# Reading a Minibinder Against an HPt Domain, One Design at a Time

The target is an HPt domain-containing protein from saccharomyceta.

Target sequence: MAPTTTTKTVEDPPKESPPPKKLPEMSEVLDKSTFEQILEMDDDDDRDFSKGIVYGFFDQAETTFEKMEKALEDKKLAELSSLGHFLKGSSATLGLNKVKDHCEKIQHYGAGKDETGTADEPDEETSLKHIKETLVEVKKDYKEVEQVLRNFYGEKKSPEVSSPSSK

Starting binder sequence: QNIYPLFFQMMNEEAMKIFLAEDDDDEEIEDYDEDADEKYKRLMFRALRKLKRELKKGGAEEVIKKLKKVMEKVKKLQ

A model of the two together, with the target as the first chain:
Amino acid sequence: MAPTTTTKTVEDPPKESPPPKKLPEMSEVLDKSTFEQILEMDDDDDRDFSKGIVYGFFDQAETTFEKMEKALEDKKLAELSSLGHFLKGSSATLGLNKVKDHCEKIQHYGAGKDETGTADEPDEETSLKHIKETLVEVKKDYKEVEQVLRNFYGEKKSPEVSSPSSK
Amino acid sequence: QNIYPLFFQMMNEEAMKIFLAEDDDDEEIEDYDEDADEKYKRLMFRALRKLKRELKKGGAEEVIKKLKKVMEKVKKLQ
């Protein structure tokens, strides 16, 4: 139960170039065993493929959140259910269990169910209200795990200028 | 590049089955009584491994064409 292992202080690594980035022990935000299966798809010493998958997910997730906001404005419960189901699958693949769980709730609310999918909710305005609240929570959890993963990959966020400045 | 968000956008369970079937008749039996979410996750991992192989062989443009053909087949099954 270490409160935080943020060691962003002096790090004079004794061995080699800057210490390799390690996946933090943050099981509450990332299912490590699932995400390691993604990392295993990389070639030795090359994270380009898994990084492409993760950053591609970021683009897709943010697009999906925008579509959910629009569907909320338009009161399209069925579209919200479909969007939730879609992002649930992608999140589960990467081990983003909190994001996945919230997306499942949106899927159920959009289908006219309660958050567990076991009971009916016939009042559409109640379902829309729950989805709106859940969307706030999933964006919060998403931002947390996005930052963890960007730190893991070294914050490569925009297209880089291909210049041979650090070889 | 942008192929990865396209991959996620285009892949549902039916699309993954079509995408995987073109490869090598994967007959590994996963006949667990798994729920639909666990099945989707297993299929997605296999599809990702195939995606890597296809990217190495033909690059992004060829993979994009293949993914679009998969989606056309899914629509015809509708």
């Amino acid at each position: 139960m270490a409160p935080t292992t943020t060691t962003k202080t002096v790090e004079d690594p004794p061995k080699e170039s800057p210490p390799p980035k390690k996946l933090p022990e943050m099981s509450e935000v990332l299912d490590k065993s699932t995400f390691e299966q993604i990392l295993e798809m990389d070639d030795d010493d090359d994270r380009d493929f898994s990084k492409g998958i993760v950053y591609g997910f970021f683009d897709q997730a943010e697009t999906t959140f925008e579509k959910m906001e629009k569907a909320l404005e338009d009161k399209k419960l069925a579209e919200l259910s479909s969007l939730g189901h879609f992002l649930k699958g992608s999140s589960a693949t990467l081990g983003l269990n909190k994001v996945k769980d919230h997306c499942e709730k949106i899927q159920h609310y959009g289908a006219g169910k309660d958050e567990t999918g076991t009971a009916d909710e016939p009042d559409e305005e109640t379902s829309l209200k729950h989805i709106k609240e859940t969307l706030v929570e999933v964006k919060k959890d998403y931002k947390e795990v996005e930052q963890v993963l960007r730190n893991f990959y070294g914050e490569k966020k925009s297209p880089e200028v291909s210049s041979p400045s650090s070889k | 590049q942008n192929i990865y968000p396209l991959f996620f956008q285009m892949m549902n369970e039916e699309a993954m089955k079509i995408f995987l079937a073109e490869d090598d008749d994967d007959e590994e039996i996963e006949d667990y009584d798994e729920d639909a979410d666990e099945k989707y996750k297993r299929l997605m991992f296999r599809a990702l491994r195939k995606l890597k192989r296809e990217l190495k062989k033909g690059g992004a443009e060829e993979v994009i064409k293949k993914l679009k053909k998969v989606m056309e087949k899914v629509k015809k099954l509708q």

Every structure and every binding outcome described here is the output of a structure prediction model, not a laboratory measurement.

## 1. Positions 8 and 55

Q: The starting design is the first incumbent. Binder F8 sits on helix 1 and L55 on helix 3. What happens with F to I at position 8 and L to A at position 55?

A: The design strongly underperforms in silico, and the incumbent stays. F8 touches the target's I53, G56, F57, Q60 and S90; I8 keeps only F57 and Q60. L55 rests against the target's F49, while A55 has no lasting contact. Binder P5 also loses the target's D59. The likely reason is the nonpolar contact given up at both positions together.

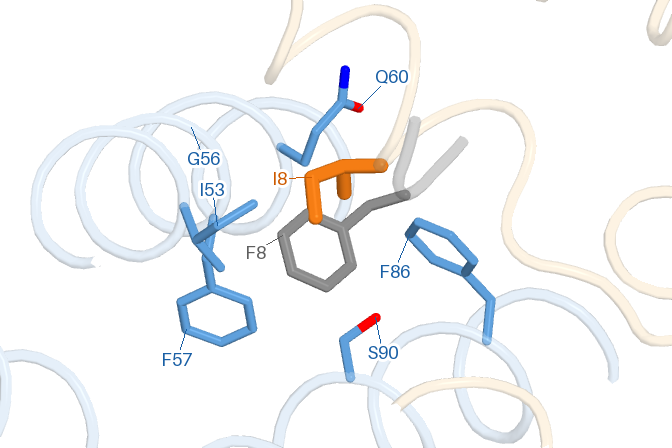
Binder F to I at position 8, near target residues I53, G56, F57, Q60, F86 and S90, with the old side chain gray, the new one orange and the target blue. The close-ups each come from a single predicted structure, whose polar contacts are dashed; a bond that most other predictions lack is treated as absent in the text.

## 2. Positions 51 and 56

Q: On helix 3, binder L51 meets the target's F49, and K56 forms a salt bridge with the target's D43. What do L to R at position 51 and K to R at position 56 do to the incumbent?

A: The pair is predicted to be severely damaging, so the incumbent is kept. The model no longer places the binder reliably, and the new contacts can't be read. R56 keeps its positive charge, so the likelier problem is R51, which puts a charge where a nonpolar side chain met an aromatic ring. The pair doesn't prove it.

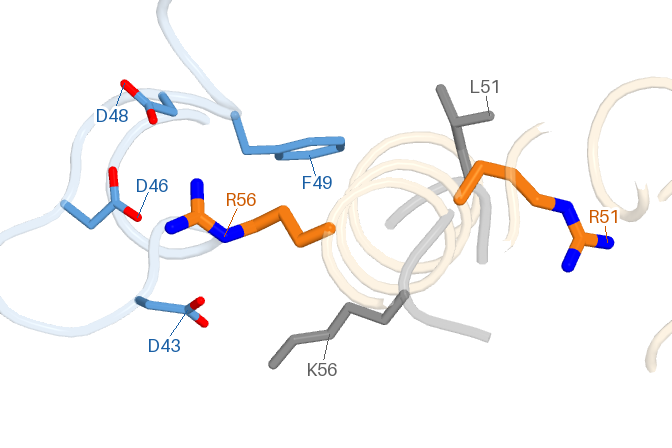
Binder L to R at position 51 and K to R at position 56, laid onto the earlier pose near target residues D43, D46, D48 and F49.

## 3. Positions 8 and 45

Q: Binder F45, on helix 3, contacts the target's Q37, I38, M41 and T93. Can the incumbent take F to Q at position 8 along with F to L at position 45?

A: The pair is predicted to be tolerated, with binding about the same, so the incumbent remains. Q8 keeps the target's F57 and gains an H-bond to the backbone of the target's I53. L45 keeps only Q37. Binder P5 swaps its D59 contact for a backbone H-bond to the target's Q60. The new H-bonds perhaps offset the lost nonpolar contact.

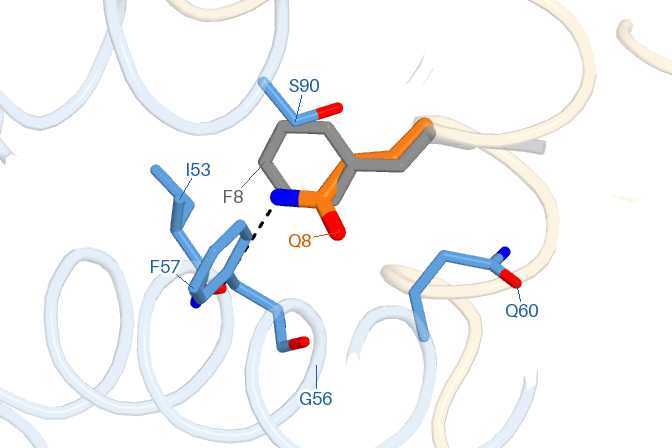
Binder F to Q at position 8, near target residues I53, G56, F57, Q60 and S90.

## 4. Positions 40 and 44

Q: Further along the same face of helix 3, binder Y40 lies against the target's G89 and M44 against the target's T93. How does the incumbent respond to Y to S at position 40 and M to L at position 44?

A: This design is less likely to bind, by the model, and the incumbent holds. S40 loses the G89 contact, whereas L44 still reaches T93. The small serine probably leaves contact unfilled beside G89, though the model doesn't test it apart from L44.

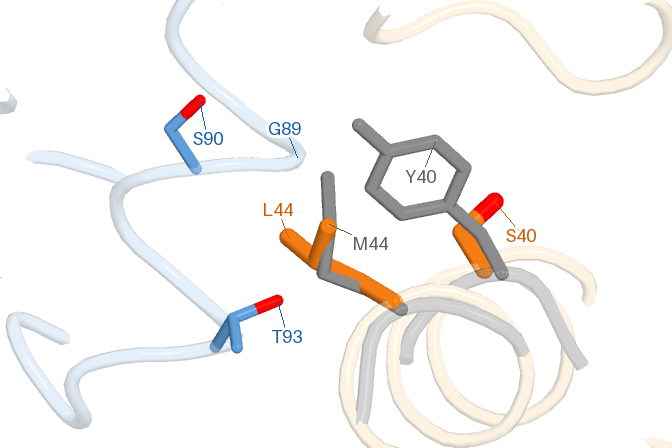
Binder Y to S at position 40 and M to L at position 44, near target residues G89, S90 and T93.

## 5. Positions 40 and 52

Q: Binder K52 does several jobs from helix 3: an H-bond to the backbone of the target's M41, a salt bridge with D43 and contact with F49. What follows from K to L at position 52 together with Y to E at position 40?

A: The modelled interface deteriorates badly, and the incumbent is unchanged. No dependable placement survives, so there are no new contacts to compare. L52 can't form the salt bridge, and E40 replaces an aromatic ring with a negative charge. Which change matters more stays open.

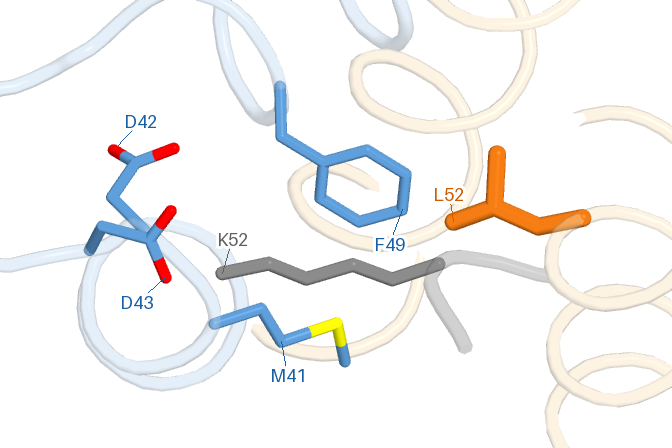
Binder K to L at position 52, laid onto the earlier pose near target residues M41, D42, D43 and F49.

## 6. Positions 37 and 45

Q: Binder D37, on helix 3, pairs with the target's K88 but also lies near the like-charged E104. What if it goes from D to Y, while position 45 goes from F to E?

A: By the model, this design is much less likely to bind; the incumbent stands. Y37 gives up the salt bridge and touches the target's A92 and K100 instead. E45 keeps only weak contact with Q37 and M41. A charged side chain probably suits this largely nonpolar spot poorly, but the lost salt bridge may contribute.

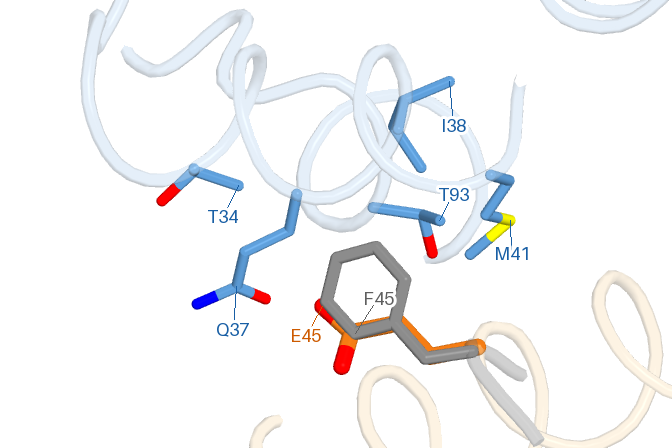
Binder F to E at position 45, near target residues T34, Q37, I38, M41 and T93.

## 7. Positions 4 and 44

Q: Binder Y4, on helix 1, covers the target's F49, G52 and I53. Does histidine serve the incumbent at both position 4, from Y, and position 44, from M?

A: It is predicted to bind worse, and the incumbent keeps its place. Yet H4 retains all three contacts, and H44 adds contact with the target's G89 and H-bonds to the backbone of G89 and to T93. Binder P5 loses D59. The contacts don't explain the result: more H-bonds don't guarantee a better prediction.

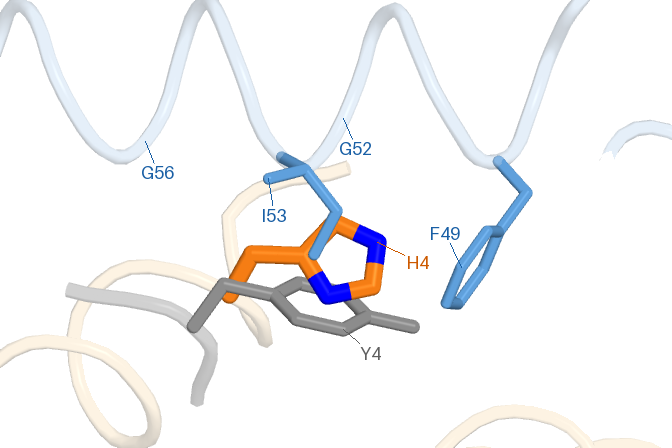
Binder Y to H at position 4, near target residues F49, G52, I53 and G56.

## 8. Positions 37 and 48

Q: Binder L48 points from helix 3 at the target's M41 and I53. What becomes of the incumbent with L to K at position 48 and D to S at position 37?

A: The design underperforms in silico by a wide margin, leaving the incumbent in place. The model settles on no trustworthy arrangement. K48 would bring a charge to a nonpolar patch, and S37 can't make the salt bridge with the target's K88; either loss, or both, may be to blame.

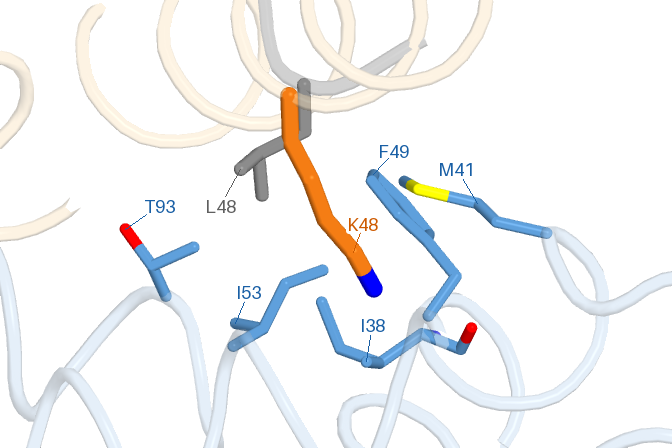
Binder L to K at position 48, laid onto the earlier pose near target residues I38, M41, F49, I53 and T93.

## 9. Positions 5 and 52

Q: Binder P5, on helix 1, touches the target's G56 and D59. How does the incumbent fare with P to L at position 5 and K to V at position 52?

A: The prediction barely moves, so these mutations are tolerated and the incumbent stays. L5 touches D59 and Q60. V52 loses the H-bond and salt bridge but keeps the target's F49 and contacts M41. Binder K56 gains F49 as Y4 loses it. Nonpolar contact may make up for the lost charge here, so K52 isn't strictly required in this pairing.

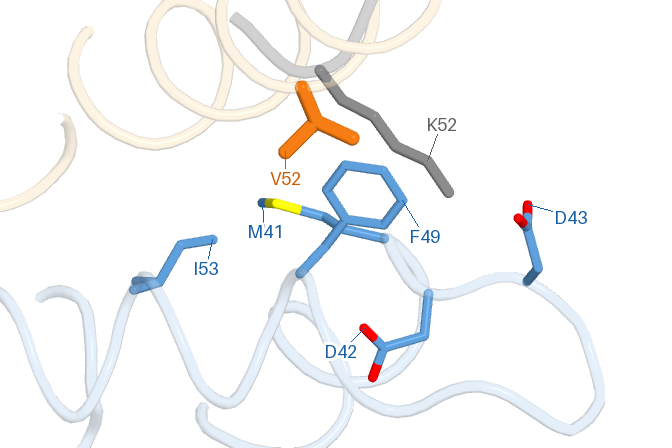
Binder K to V at position 52, near target residues M41, D42, D43, F49 and I53.

## 10. Positions 45 and 52

Q: What if position 45 goes from F to I while position 52 goes from K to R, keeping its positive charge?

A: Predicted binding is essentially level, and the incumbent is retained. I45 keeps only the target's M41. R52 preserves the salt bridge with D43 and the contact with F49, but not the H-bond to M41's backbone. Binder P5 loses D59. A nonpolar side chain at 45 and a positive one at 52 plausibly preserve enough of the original chemistry.

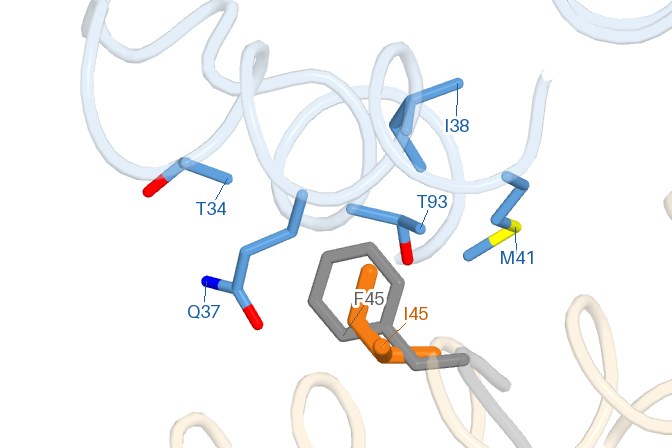
Binder F to I at position 45, near target residues T34, Q37, I38, M41 and T93.

## 11. Positions 5 and 9

Q: Binder Q9, on helix 1, has only faint contact with the target's F86. What happens with Q to E at position 9 and P to S at position 5?

A: The design outperforms the incumbent in silico and replaces it, so S5 and E9 are carried forward. S5 keeps the target's G56 but not D59. E9 has only slight contact with Q60 and F86. These small shifts don't explain the gain, and the pair can't say which mutation earns it.

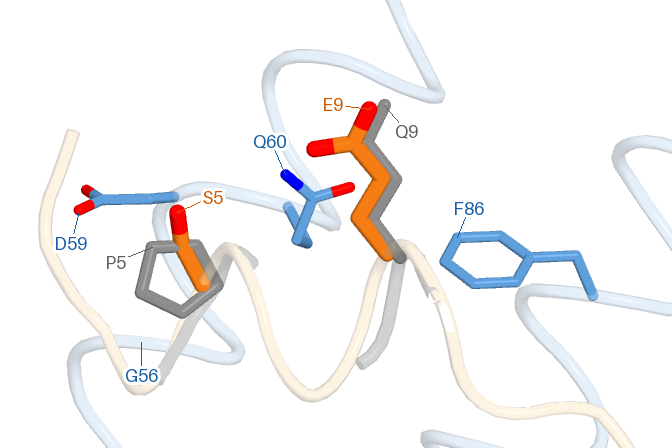
Binder P to S at position 5 and Q to E at position 9, near target residues G56, D59, Q60 and F86.

## 12. Positions 41 and 44

Q: In the new incumbent, binder K41 on helix 3 makes an H-bond to the target's T34. What do K to F at position 41 and M to L at position 44 bring?

A: They are predicted to be damaging, and the incumbent with S5 and E9 stays. F41 trades the H-bond for contact with the target's A92 and T93; L44 keeps T93. Binder M11 gains S90, S5 loses G56, and D37 moves away from E104. The contacts don't settle the cause.

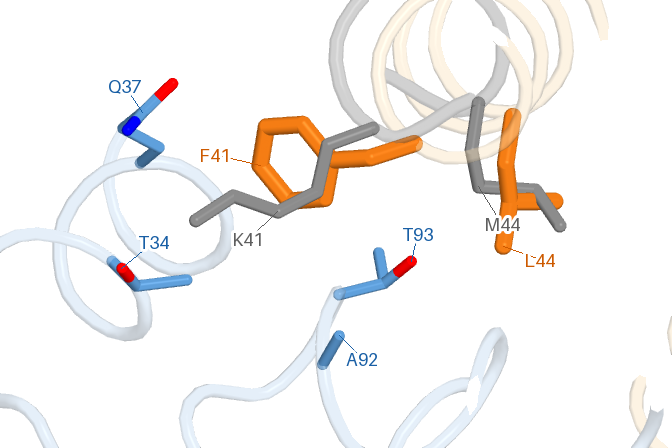
Binder K to F at position 41 and M to L at position 44, near target residues T34, Q37, A92 and T93.

## 13. Positions 40 and 56

Q: Can leucine replace Y at position 40 while phenylalanine replaces K at position 56, which now only grazes the target's D43?

A: The modelled interface deteriorates, and the incumbent survives. L40 still meets the target's G89, but F56 has no stable contact. Binder M11 gains F86 and S90, while S5 loses G56. Removing a positive charge near acidic D43 may hurt, though the loss of Y40's aromatic ring isn't ruled out.

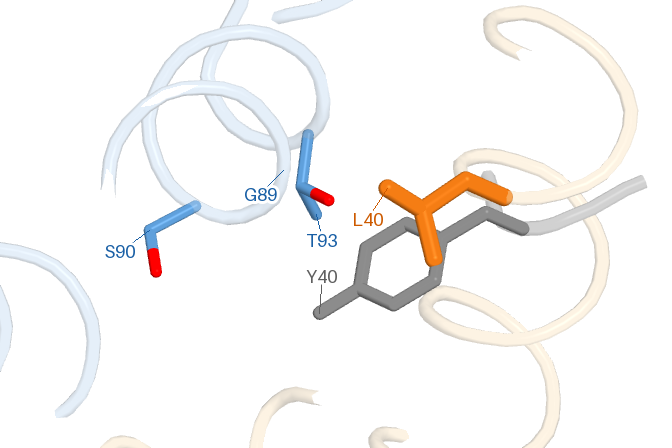
Binder Y to L at position 40, near target residues G89, S90 and T93.

## 14. Positions 41 and 52

Q: How does the incumbent take K to Q at position 41 and K to R at position 52?

A: Neither gain nor loss of note is predicted; the pair is tolerated and the incumbent remains. Q41 loses the H-bond to the target's T34, keeping faint contact with T34, A92 and T93. R52 keeps every contact K52 has, including the D43 salt bridge, as its matching charge would suggest. Binder S5 exchanges G56 for an H-bond to the target's Q60.

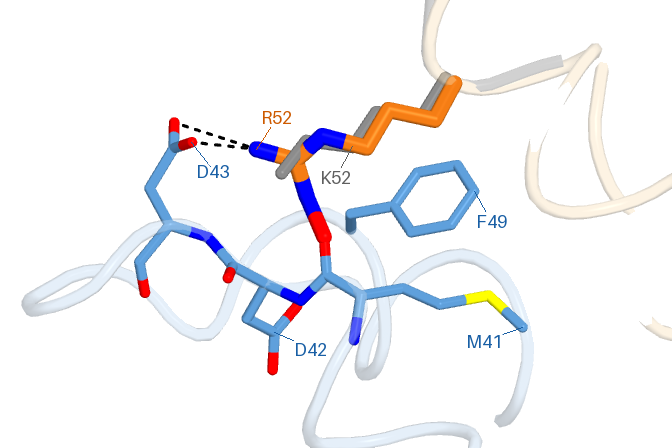
Binder K to R at position 52, near target residues M41, D42, D43 and F49.

## 15. Positions 8 and 60

Q: Binder A60, on helix 4, has no lasting contact with the target. What does A to P there do when position 8 goes from F to W?

A: The design is predicted to bind better and becomes the incumbent. W8 keeps all of F8's contacts, adds the target's T93 and L94, and makes an H-bond to I53's backbone. S5 exchanges G56 for an H-bond to Q60. P60 still touches nothing. Tryptophan's larger aromatic surface plausibly helps, but a contribution from P60 can't be excluded.

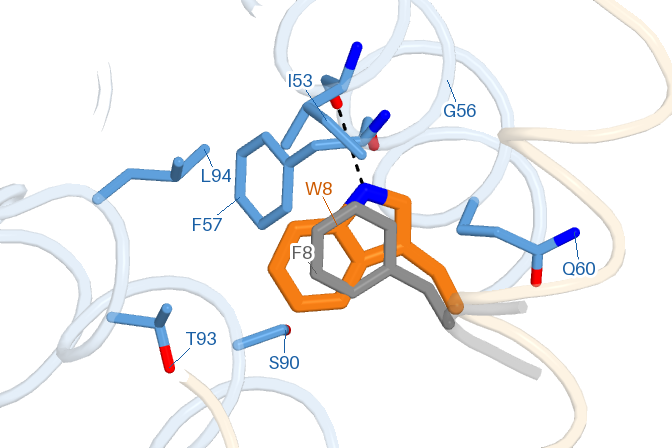
Binder F to W at position 8, near target residues I53, G56, F57, Q60, S90, T93 and L94.

## The best design, and what this target wants

The last incumbent is the best overall, and is predicted to bind far better than the starting design. It carries S5, W8, E9 and P60.

Final binder sequence: QNIYSLFWEMMNEEAMKIFLAEDDDDEEIEDYDEDADEKYKRLMFRALRKLKRELKKGGPEEVIKKLKKVMEKVKKLQ

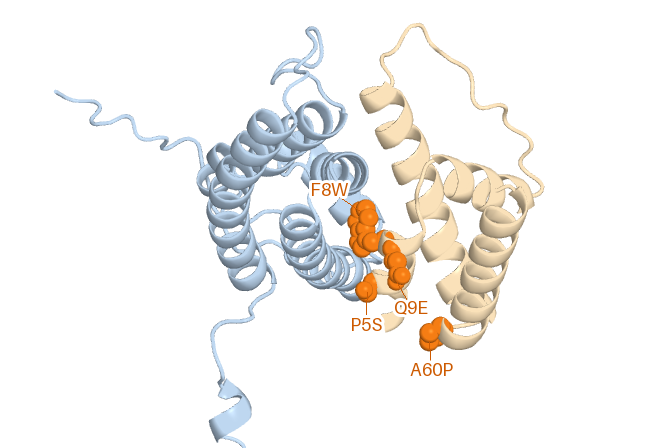
The whole final complex, with the target pale blue, the binder pale orange and the side chains that differ from the start as orange spheres.

Q: So what do the predictions favor in a binder for this target?

A: On helix 1, they favor a large aromatic at position 8, facing the target's I53, F57 and neighbors. W8 belongs to a winning pair; Q8 is tolerated beside L45, and I8 appears in a damaging pair. Y4 is worth keeping, since its one replacement, H4, comes in a losing pair. Serine at 5 and glutamate at 9 are favored together, for reasons the contacts leave unclear.

On helix 3, positions 45, 48, 51 and 55 call for nonpolar side chains against the target's M41, F49 and nearby residues. L45 and I45 are tolerated in their pairs, while charges at 45, 48 and 51, and the shrunken A55, all occur in strongly damaging ones. Keep D37 opposite the target's K88: both designs without it fail badly in the model, though each carries a second disruptive change.

Positive charge at 52 and 56 suits the target's acidic D43. R52 is tolerated twice, but so is V52 once, so the charge at 52 is a preference rather than a rule. Y40 and M44 are best left alone, because every design that changes either is predicted to bind worse. Position 41 is more forgiving: Q41 is tolerated, although F41 sits in a losing pair.

Above all, avoid placing charge against the nonpolar patch, and don't judge a design by its number of contacts alone. Because the mutations come in pairs, each of these lessons is a lead to test singly, not a settled rule.